Researcher: The target is septicolysin: MKLAEALLLRSEYQTQLESLEERISSNLKIQEGDTPTEDPKELLQRAEALSGELCTLVQRINRTNHALTLEGGETLSDALARRDMLRTRRQMLSRLIQTANQRDYRLTHSEVRMVLTLDLGALQREMDRLSKEFRELDTRIQGLNWTCDLLD

The starting nanobody, numbered sequentially along its chain, is: QVQLQESGGGLVQAGGSLRLSCAASGTSISDYVMGWYRQAPGKERELVASINSLGPTLYADSVKGRFTISRDNAKNTVYLQMNSLKPEDTAVYYCAVFTLDDYASGRIKYYWGQGTQVTVSS

Backbone model:
């Protein structure tokens, strides 16, 4: 299967495990004299088996991320971390730019003007640069996710 | 806030066709994976088709060759063309927006539409 298919299957397994927990919880306590709608022992056994399958799938995804490389020799796992840091920096600048553009509102009768202490244009240009770098890296990562096979 | 609105569902005869649409608002879909899921009564929600931000697609085996997912980023909309419909395709169809969390132990966060009913009669 493709790496992207494995990531979607992982999500399916995680959702099924959450559903099993919900079903167990609904049958964990019942009124005296009632019978559970579903057998919680059977649901627990199913949850254990599913968590084993999920663990194996996660281990295969991890091995695949360490084995695949981008052009230039960077591993996919290193590229994921670098993409995360680009996203984090971009989001921080986005929030700072949003703060800088907000009109200051005070309930007091103060006449003090608020002034920017950083160059807003420079922040905007840096955010645009990070956005471009993020998209270029993400394009290469997506290329691997959707075209490369999951390793054993 | 991301909001998704499905349309185009309905009643159709076996062998017929429908086209589902999902309009997104509150964000641009350009950077997201878009997907169609379906849920029949008494069954779990299942992936039907997905399309990444660059165009590559994935299909469930049960719909390959019959269904086609596409996206129009300018209209912020994703489509599902459903041809050669079978009674087994009867379900509520949900649009989803997400990013793949490609860390090994990551989790996908979905934004869901409200769903549109598709009923295929024999």
């Amino acid at each position: 299967m493709k790496l992207a298919e494995a990531l979607l299957l992982r999500s399916e397994y995680q959702t099924q495990l959450e559903s099993l927990e919900e079903r167990i919880s609904s049958n964990l306590k019942i009124q005296e004299g009632d019978t559970p709608t579903e057998d919680p022992k059977e649901l627990l056994q199913r949850a254990e088996a599913l968590s084993g399958e999920l663990c194996t799938l996660v281990q295969r995804i991890n091995r695949t991320n360490h084995a695949l490389t981008l052009e230039g020799g960077e591993t996919l796992s290193d590229a994921l971390a670098r993409r995360d840091m680009l996203r984090t920096r971009r989001q921080m600048l986005s929030r700072l730019i949003q703060t800088a553009n907000q009109r200051d509102y005070r309930l007091t009768h103060s006449e003090v003007r608020m002034v920017l202490t950083l160059d807003l244009g420079a922040l905007q240009r840096e955010m645009d640069r990070l956005s471009k770098e993020f998209r270029e890296l993400d394009t290469r990562i997506q290329g691997l996710n959707w075209t490369c096979d999951l390793l054993d | 806030q991301v909001q998704l609105q499905e349309s185009g569902g309905g009643l159709v005869q076996a062998g017929g066709s429908l086209r589902l649409s999902c309009a997104a608002s509150g964000t641009s879909i350009s950077d997201y994976v878009m997907g169609w899921y379906r849920q029949a009564p008494g069954k779990e929600r299942e992936l039907v088709a997905s399309i990444n931000s660059l165009g590559p697609t994935l299909y469930a085996d049960s719909v390959k060759g019959r269904f086609t997912i596409s996206r129009d980023n300018a209209k912020n909309t994703v489509y599902l063309q459903m041809n050669s419909l079978k009674p087994e395709d009867t379900a509520v169809y949900y649009c989803a927006v997400f990013t793949l969390d490609d860390y090994a132990s990551g989790r996908i966060k979905y934004y869901w539409g409200q769903g549109t009913q598709v009923t295929v009669s024999s």

Modeller: All structures here are computed, and every verdict on binding comes from those models rather than from measurement.

Researcher: The first candidate is Y103F/R107K, in CDR3. Y103 hydrogen-bonds to target R10, L80, A81 and D84, and R107 forms a salt bridge with target E18. Is the pair harmful or helpful?

Modeller: Harmful, by prediction, and no reliable pose emerges. Losing the tyrosine hydroxyl may cost hydrogen bonds, but the two edits can't be separated. The start remains the working design.

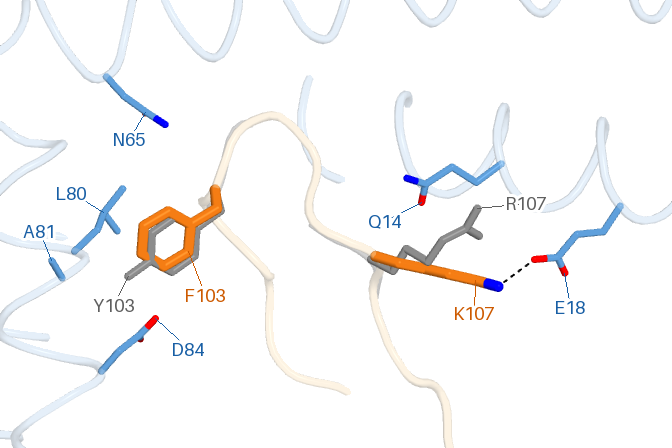
Y103F/R107K near target E18, L80 and D84, with old side chains gray, new ones orange and target residues blue. Here and below, any dashes link polar atoms that lie close in one sampled model; a bond that most other predictions lack is treated as absent in the text.

Researcher: L58 in CDR2 rests on target A4, E5 and W146, while Y110 in CDR3 hydrogen-bonds to target S11. Does L58I/Y110K improve binding?

Modeller: No, predicted binding is far worse, with no dependable placement. Isoleucine branches nearer the backbone and may fit poorly, though lysine could also be responsible. Neither is kept.

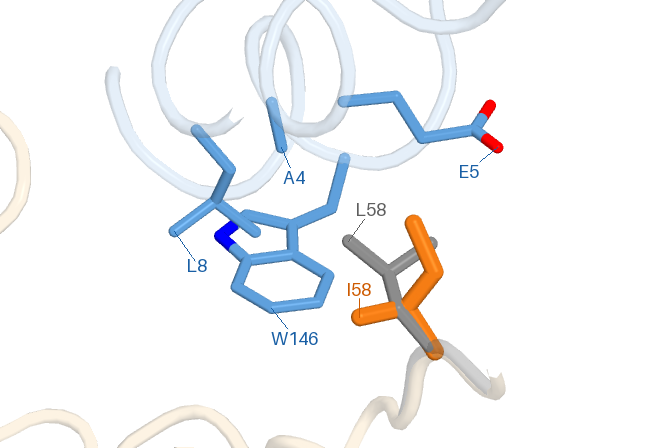
L58I laid onto the earlier design's pose, near target A4, E5 and W146.

Researcher: In CDR2, N52 lies against target W146 and L54 against target T139. Does N52T/L54Q retain less affinity than the working design?

Modeller: Yes, far less is predicted, and the pose is uncertain. A branched threonine or a polar glutamine could disturb that packing, so both are dropped.

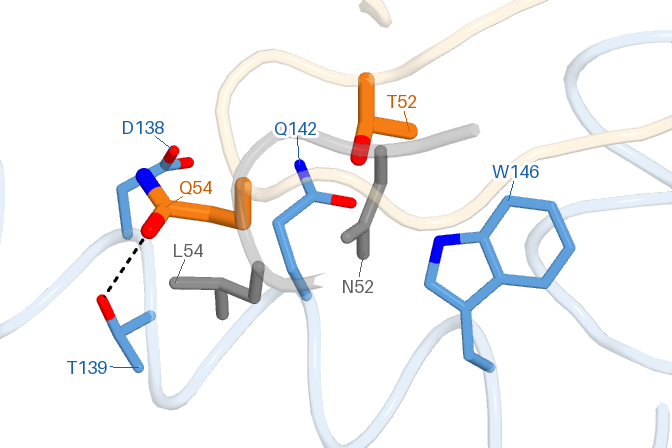
N52T/L54Q near target T139, Q142 and W146.

Researcher: L58F/S105D changes the leucine on target A4, E5 and W146, and a CDR3 serine that grazes target R10, Q14 and V58. Is complex formation favoured or disfavoured?

Modeller: Strongly disfavoured in the model, which finds no convincing pose. The ring may be too bulky, or the new charge awkward to accommodate. The start stands.

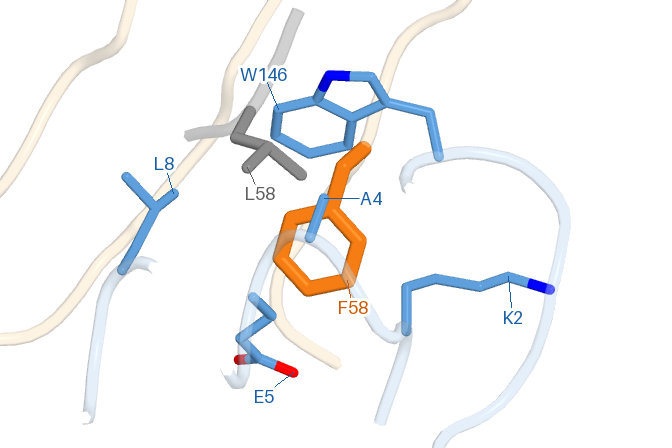
L58F near target A4, E5 and W146.

Researcher: The backbone of G106 hydrogen-bonds to target R10 and Q14, and Y110 contacts target S11. Is G106S/Y110S harmful or helpful?

Modeller: Very harmful, the prediction suggests, and both are discarded. Glycine may allow a turn that serine strains, but without a trustworthy pose that is conjecture.

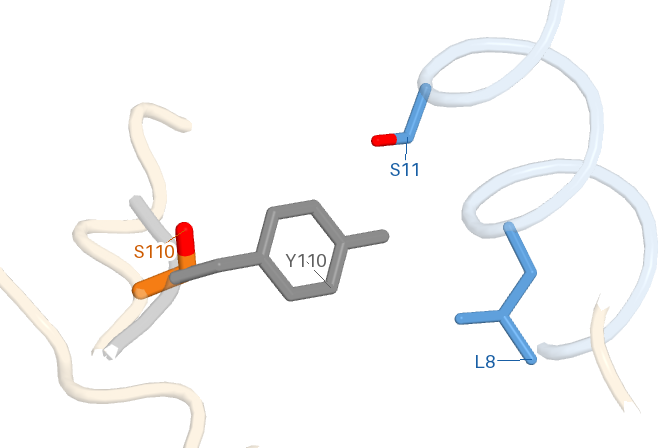
Y110S laid onto the earlier design's pose, near target L8 and S11.

Researcher: P56 in CDR2 touches target W146. A104 in CDR3 sits against target V58, I61 and N62, its backbone bonded to target R10. Does P56Y/A104Y improve binding?

Modeller: Yes, in the prediction, and this becomes the working design. Y56 spreads across target G143, W146 and T147. Y104 keeps the R10 bond and now packs against and hydrogen-bonds to target D84. Binder S50 also meets target W146, although CDR3 loses some backbone hydrogen bonds. The larger rings probably cover more surface, but neither earns the credit alone.

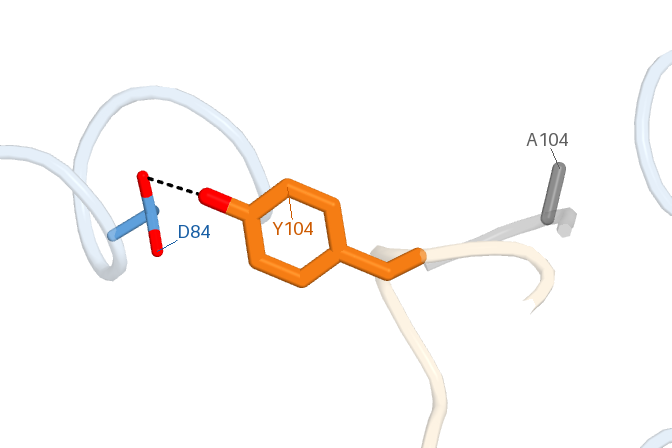
A104Y beside target D84, with the old binder laid onto the new pose.

Researcher: R107 lies along target Q14 and pairs with target E18, while Y110 now only brushes target L8 and S11. Does R107K/Y110K retain less affinity?

Modeller: No, it is predicted to hold more, and both edits carry forward. K107 preserves the salt bridge and K110 has no lasting target contact, so the contacts don't explain the gain. Each edit appeared earlier in a losing pair, which shows why such pairs can't condemn either member.

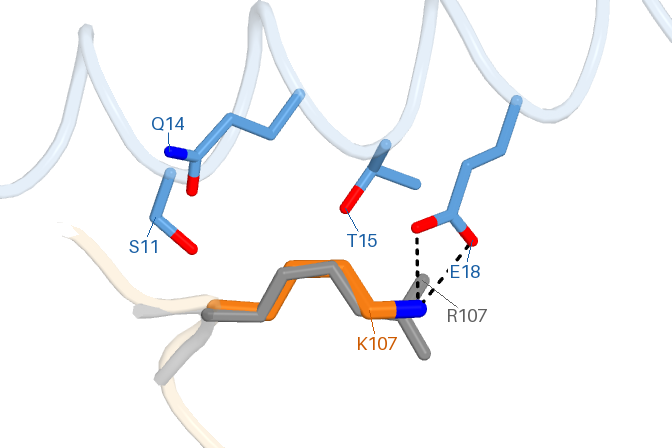
R107K near target Q14 and E18.

Researcher: Y103 packs against target L80, A81 and D84, and K107 pairs with target E18. Is complex formation favoured or disfavoured by Y103R/K107R?

Modeller: Heavily disfavoured, as computed, so neither stays. R107 keeps the salt bridge, but R103 retains only target L80, and binder Y104 loses target D84. A flexible, charged chain probably replaces the flat ring poorly.

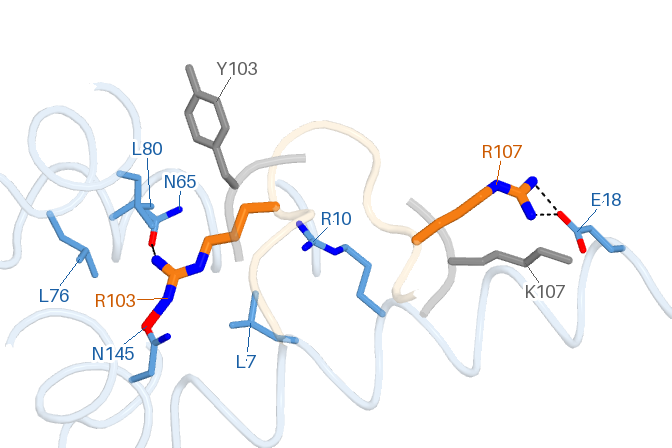
Y103R/K107R near target E18, N65 and L80.

Researcher: Y56 covers target G143, W146 and T147. Is Y56F harmful or helpful?

Modeller: Harmful in the model, so tyrosine stays. Phenylalanine touches the same residues. The edit removes only the hydroxyl, which may suit this partly polar patch, but no specific bond accounts for the difference.

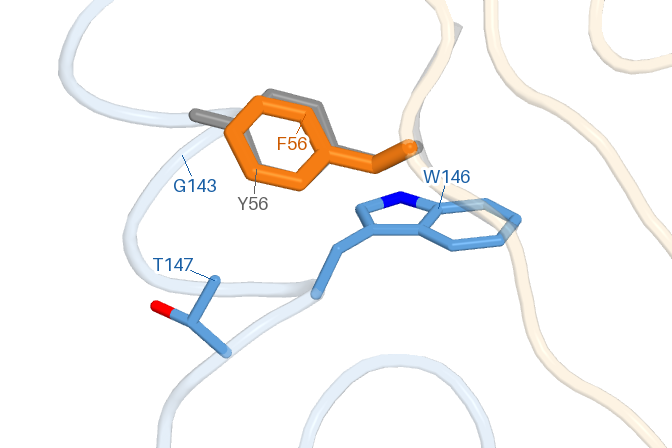
Y56F against target G143, W146 and T147.

Researcher: D101 in CDR3 bonds to target R10 through its backbone. Does D101E improve binding?

Modeller: Yes, predicted binding improves, and E101 joins the working design. It forms a salt bridge with target R83, plausibly because the extra methylene extends the acid's reach. Binder L100 also settles against R83 and leaves target A4 and L8, while binder Y56 loses target G143.

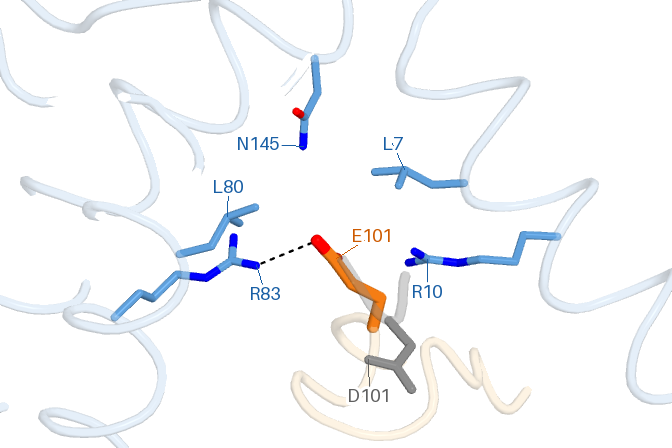
D101E near target R10 and R83.

Researcher: V33 in CDR1 touches target W146. I108 in CDR3 packs against target L7, L8 and S11, with a backbone bond to S11. Does V33Y/I108L retain less affinity?

Modeller: Yes, much less is expected, and both are dropped. Y33 bonds to target Q142 instead of packing on W146, and L108 keeps only its packing on target S11. New polar contacts elsewhere apparently fail to repay the lost hydrophobic ones.

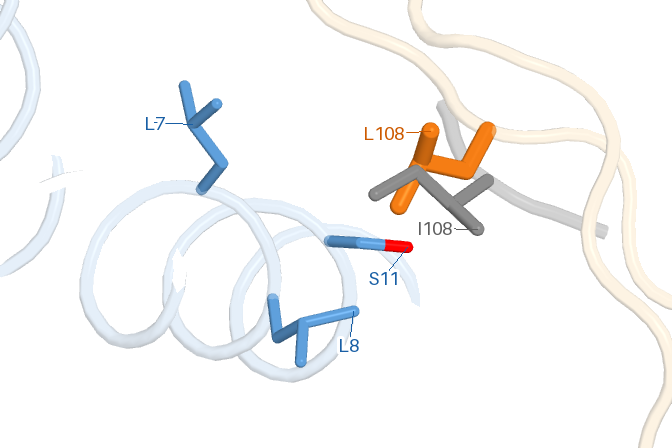
I108L near target L7, L8 and S11.

Researcher: E101D/I108T alters the acid paired with target R83 and the isoleucine on target L7, L8 and S11. Is complex formation favoured or disfavoured?

Modeller: Strongly disfavoured by prediction, so the working design is unchanged. D101 still reaches target R83 and adds hydrogen bonds, but comes close to the like charge of target D138. T108 only skims target S11 and Q14. Repulsion and lost packing could both contribute.

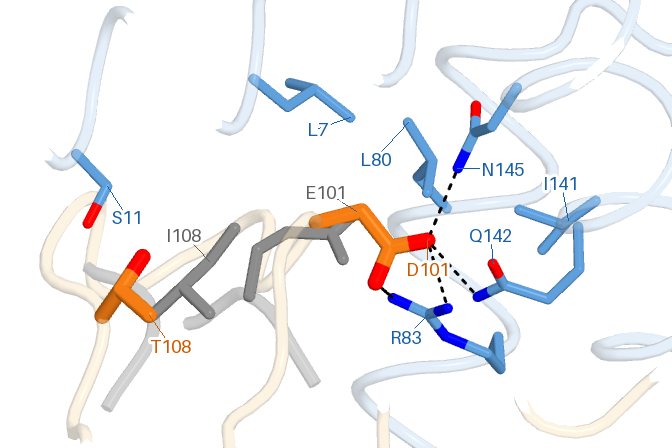
E101D/I108T near target L7, S11, R83 and Q142.

Researcher: N52 sits against target W146. Is N52E harmful or helpful?

Modeller: Very harmful, according to the model, which can't place the binder with confidence. A longer, charged side chain probably fits badly beside the tryptophan ring. Asparagine stays.

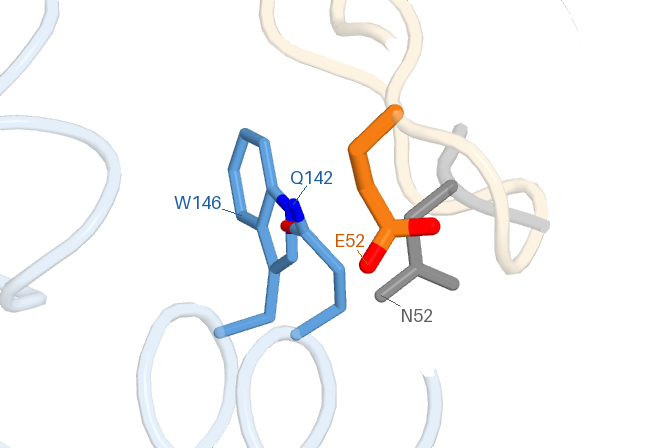
N52E near target Q142 and W146.

Researcher: I108 lies on target L7, L8 and S11. Does I108N improve binding?

Modeller: No, modelled binding is far worse, and isoleucine stays. N108 touches only target S11, the pose shifts, and binder E101 loses its salt bridge. Leucine and threonine also lost the two target leucines, so both isoleucine's shape and its hydrophobicity seem to matter.

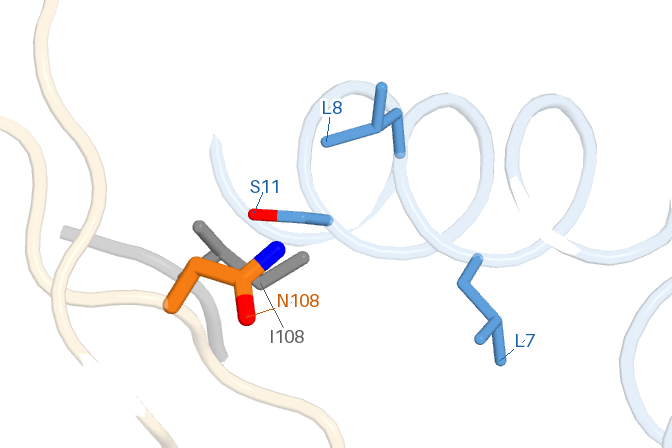
I108N near target L7, L8 and S11.

Researcher: K107 contacts target Q14 and E18, while K110 scarcely reaches target L8. Does K107R/K110Y retain less affinity?

Modeller: Yes, far less in the prediction, so both lysines remain. R107 holds target E18 and Y110 makes only glancing contact. Elsewhere, binder E101 loses target R83, and binder D102 approaches the like-charged target D84. The damage looks indirect, perhaps through rearrangement of CDR3.

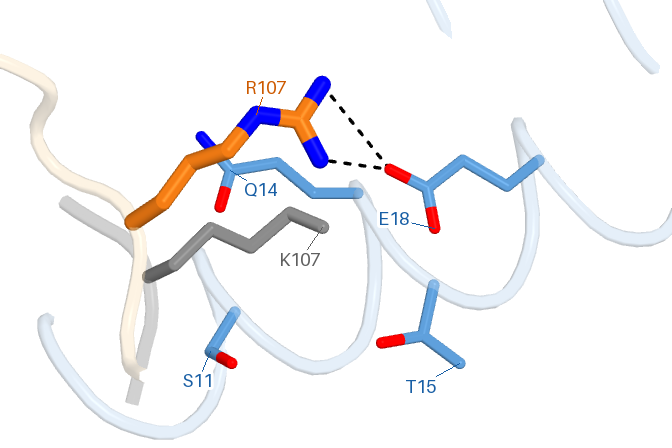
K107R near target Q14 and E18.

Researcher: Y103H/K107N replaces the ring on target L80, A81 and D84 and the lysine paired with target E18. Is complex formation favoured or disfavoured?

Modeller: Greatly disfavoured, as modelled, and neither is kept. The pose moves, with H103 contacting target L3, L7, N65, L80 and N145, among others. Neutral N107 gives up target E18, and binder E101 no longer forms its salt bridge with target R83. Those lost charge pairs probably outweigh the new contacts.

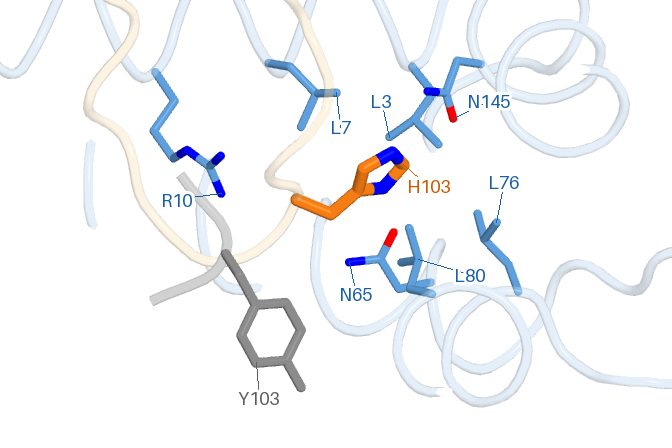
Y103H near target L7, N65, L80 and N145, with the old binder laid onto the new pose.

Researcher: D31 in CDR1 just grazes target R135, and K107 contacts target Q14 and E18. Is D31S/K107R harmful or helpful?

Modeller: Neither, apparently: predicted binding is about level, and the working design stands. S31 makes no steady contact, while R107 keeps target E18 and hydrogen-bonds to target Q14. Either positive residue seems acceptable, which points to positions 103 and 110 in the earlier losses involving K107R.

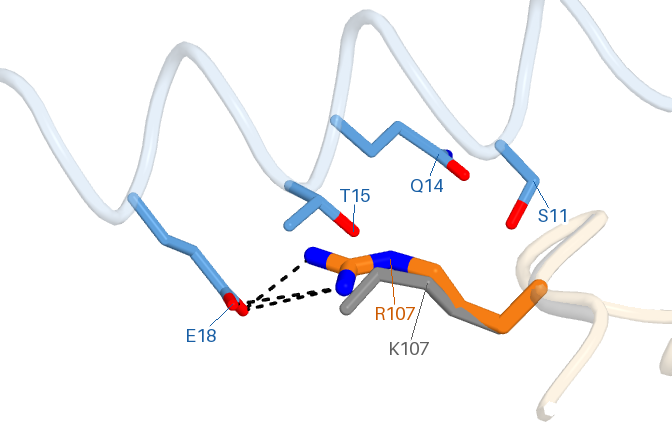
K107R beside target S11, Q14, T15 and E18.

Researcher: D31T/E101D changes the aspartate near target R135 and the glutamate paired with target R83. Does it improve binding?

Modeller: No, it weakens predicted binding, and both are dropped. T31 has no steady contact, and D101 trades the salt bridge for a backbone bond to target R10. That fits the earlier gain from D101E alone.

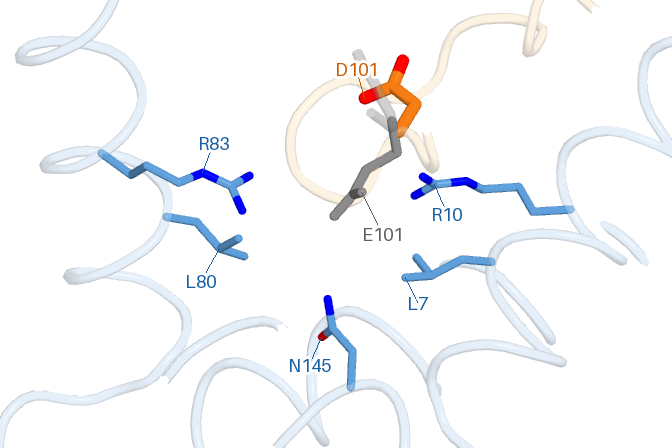
E101D near target R10 and R83.

Researcher: Which design is best overall?

Modeller: The one carrying P56Y/D101E/A104Y/R107K/Y110K. Its modelled interface is confident, and it is predicted to bind far better than the start: QVQLQESGGGLVQAGGSLRLSCAASGTSISDYVMGWYRQAPGKERELVASINSLGYTLYADSVKGRFTISRDNAKNTVYLQMNSLKPEDTAVYYCAVFTLEDYYSGKIKKYWGQGTQVTVSS

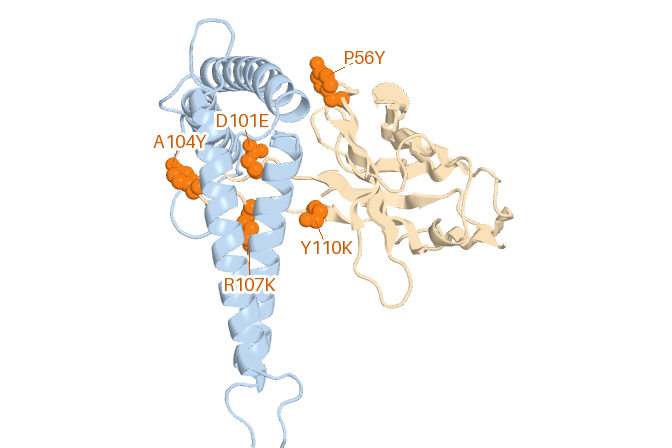
The whole final complex, with the target pale blue, the binder pale orange and side chains that differ from the start as orange spheres.

Researcher: What does this target want from a binder?

Modeller: The predictions favour surrounding target W146 with binder V33, S50, N52, Y56 and L58, with L54 nearby on target T139 and Q142. At 56, tyrosine is preferred to phenylalanine. In CDR3, they favour isoleucine at 108 on target L7 and L8, and tyrosine at 103 on target L80, A81 and D84. They also favour glutamate at 101 for target R83, and lysine or arginine at 107 for target E18. Y104 and K110 arrived in successful pairs, but neither holds a steady contact in the final model, so their roles are less certain.

The models argue against glutamate at 52, a polar residue at 108 and shortening the acid at 101. More tentatively, since the evidence comes from paired edits, they discourage replacing L58 or Y103, removing the charge at 107, and bringing acids near target D84 or D138.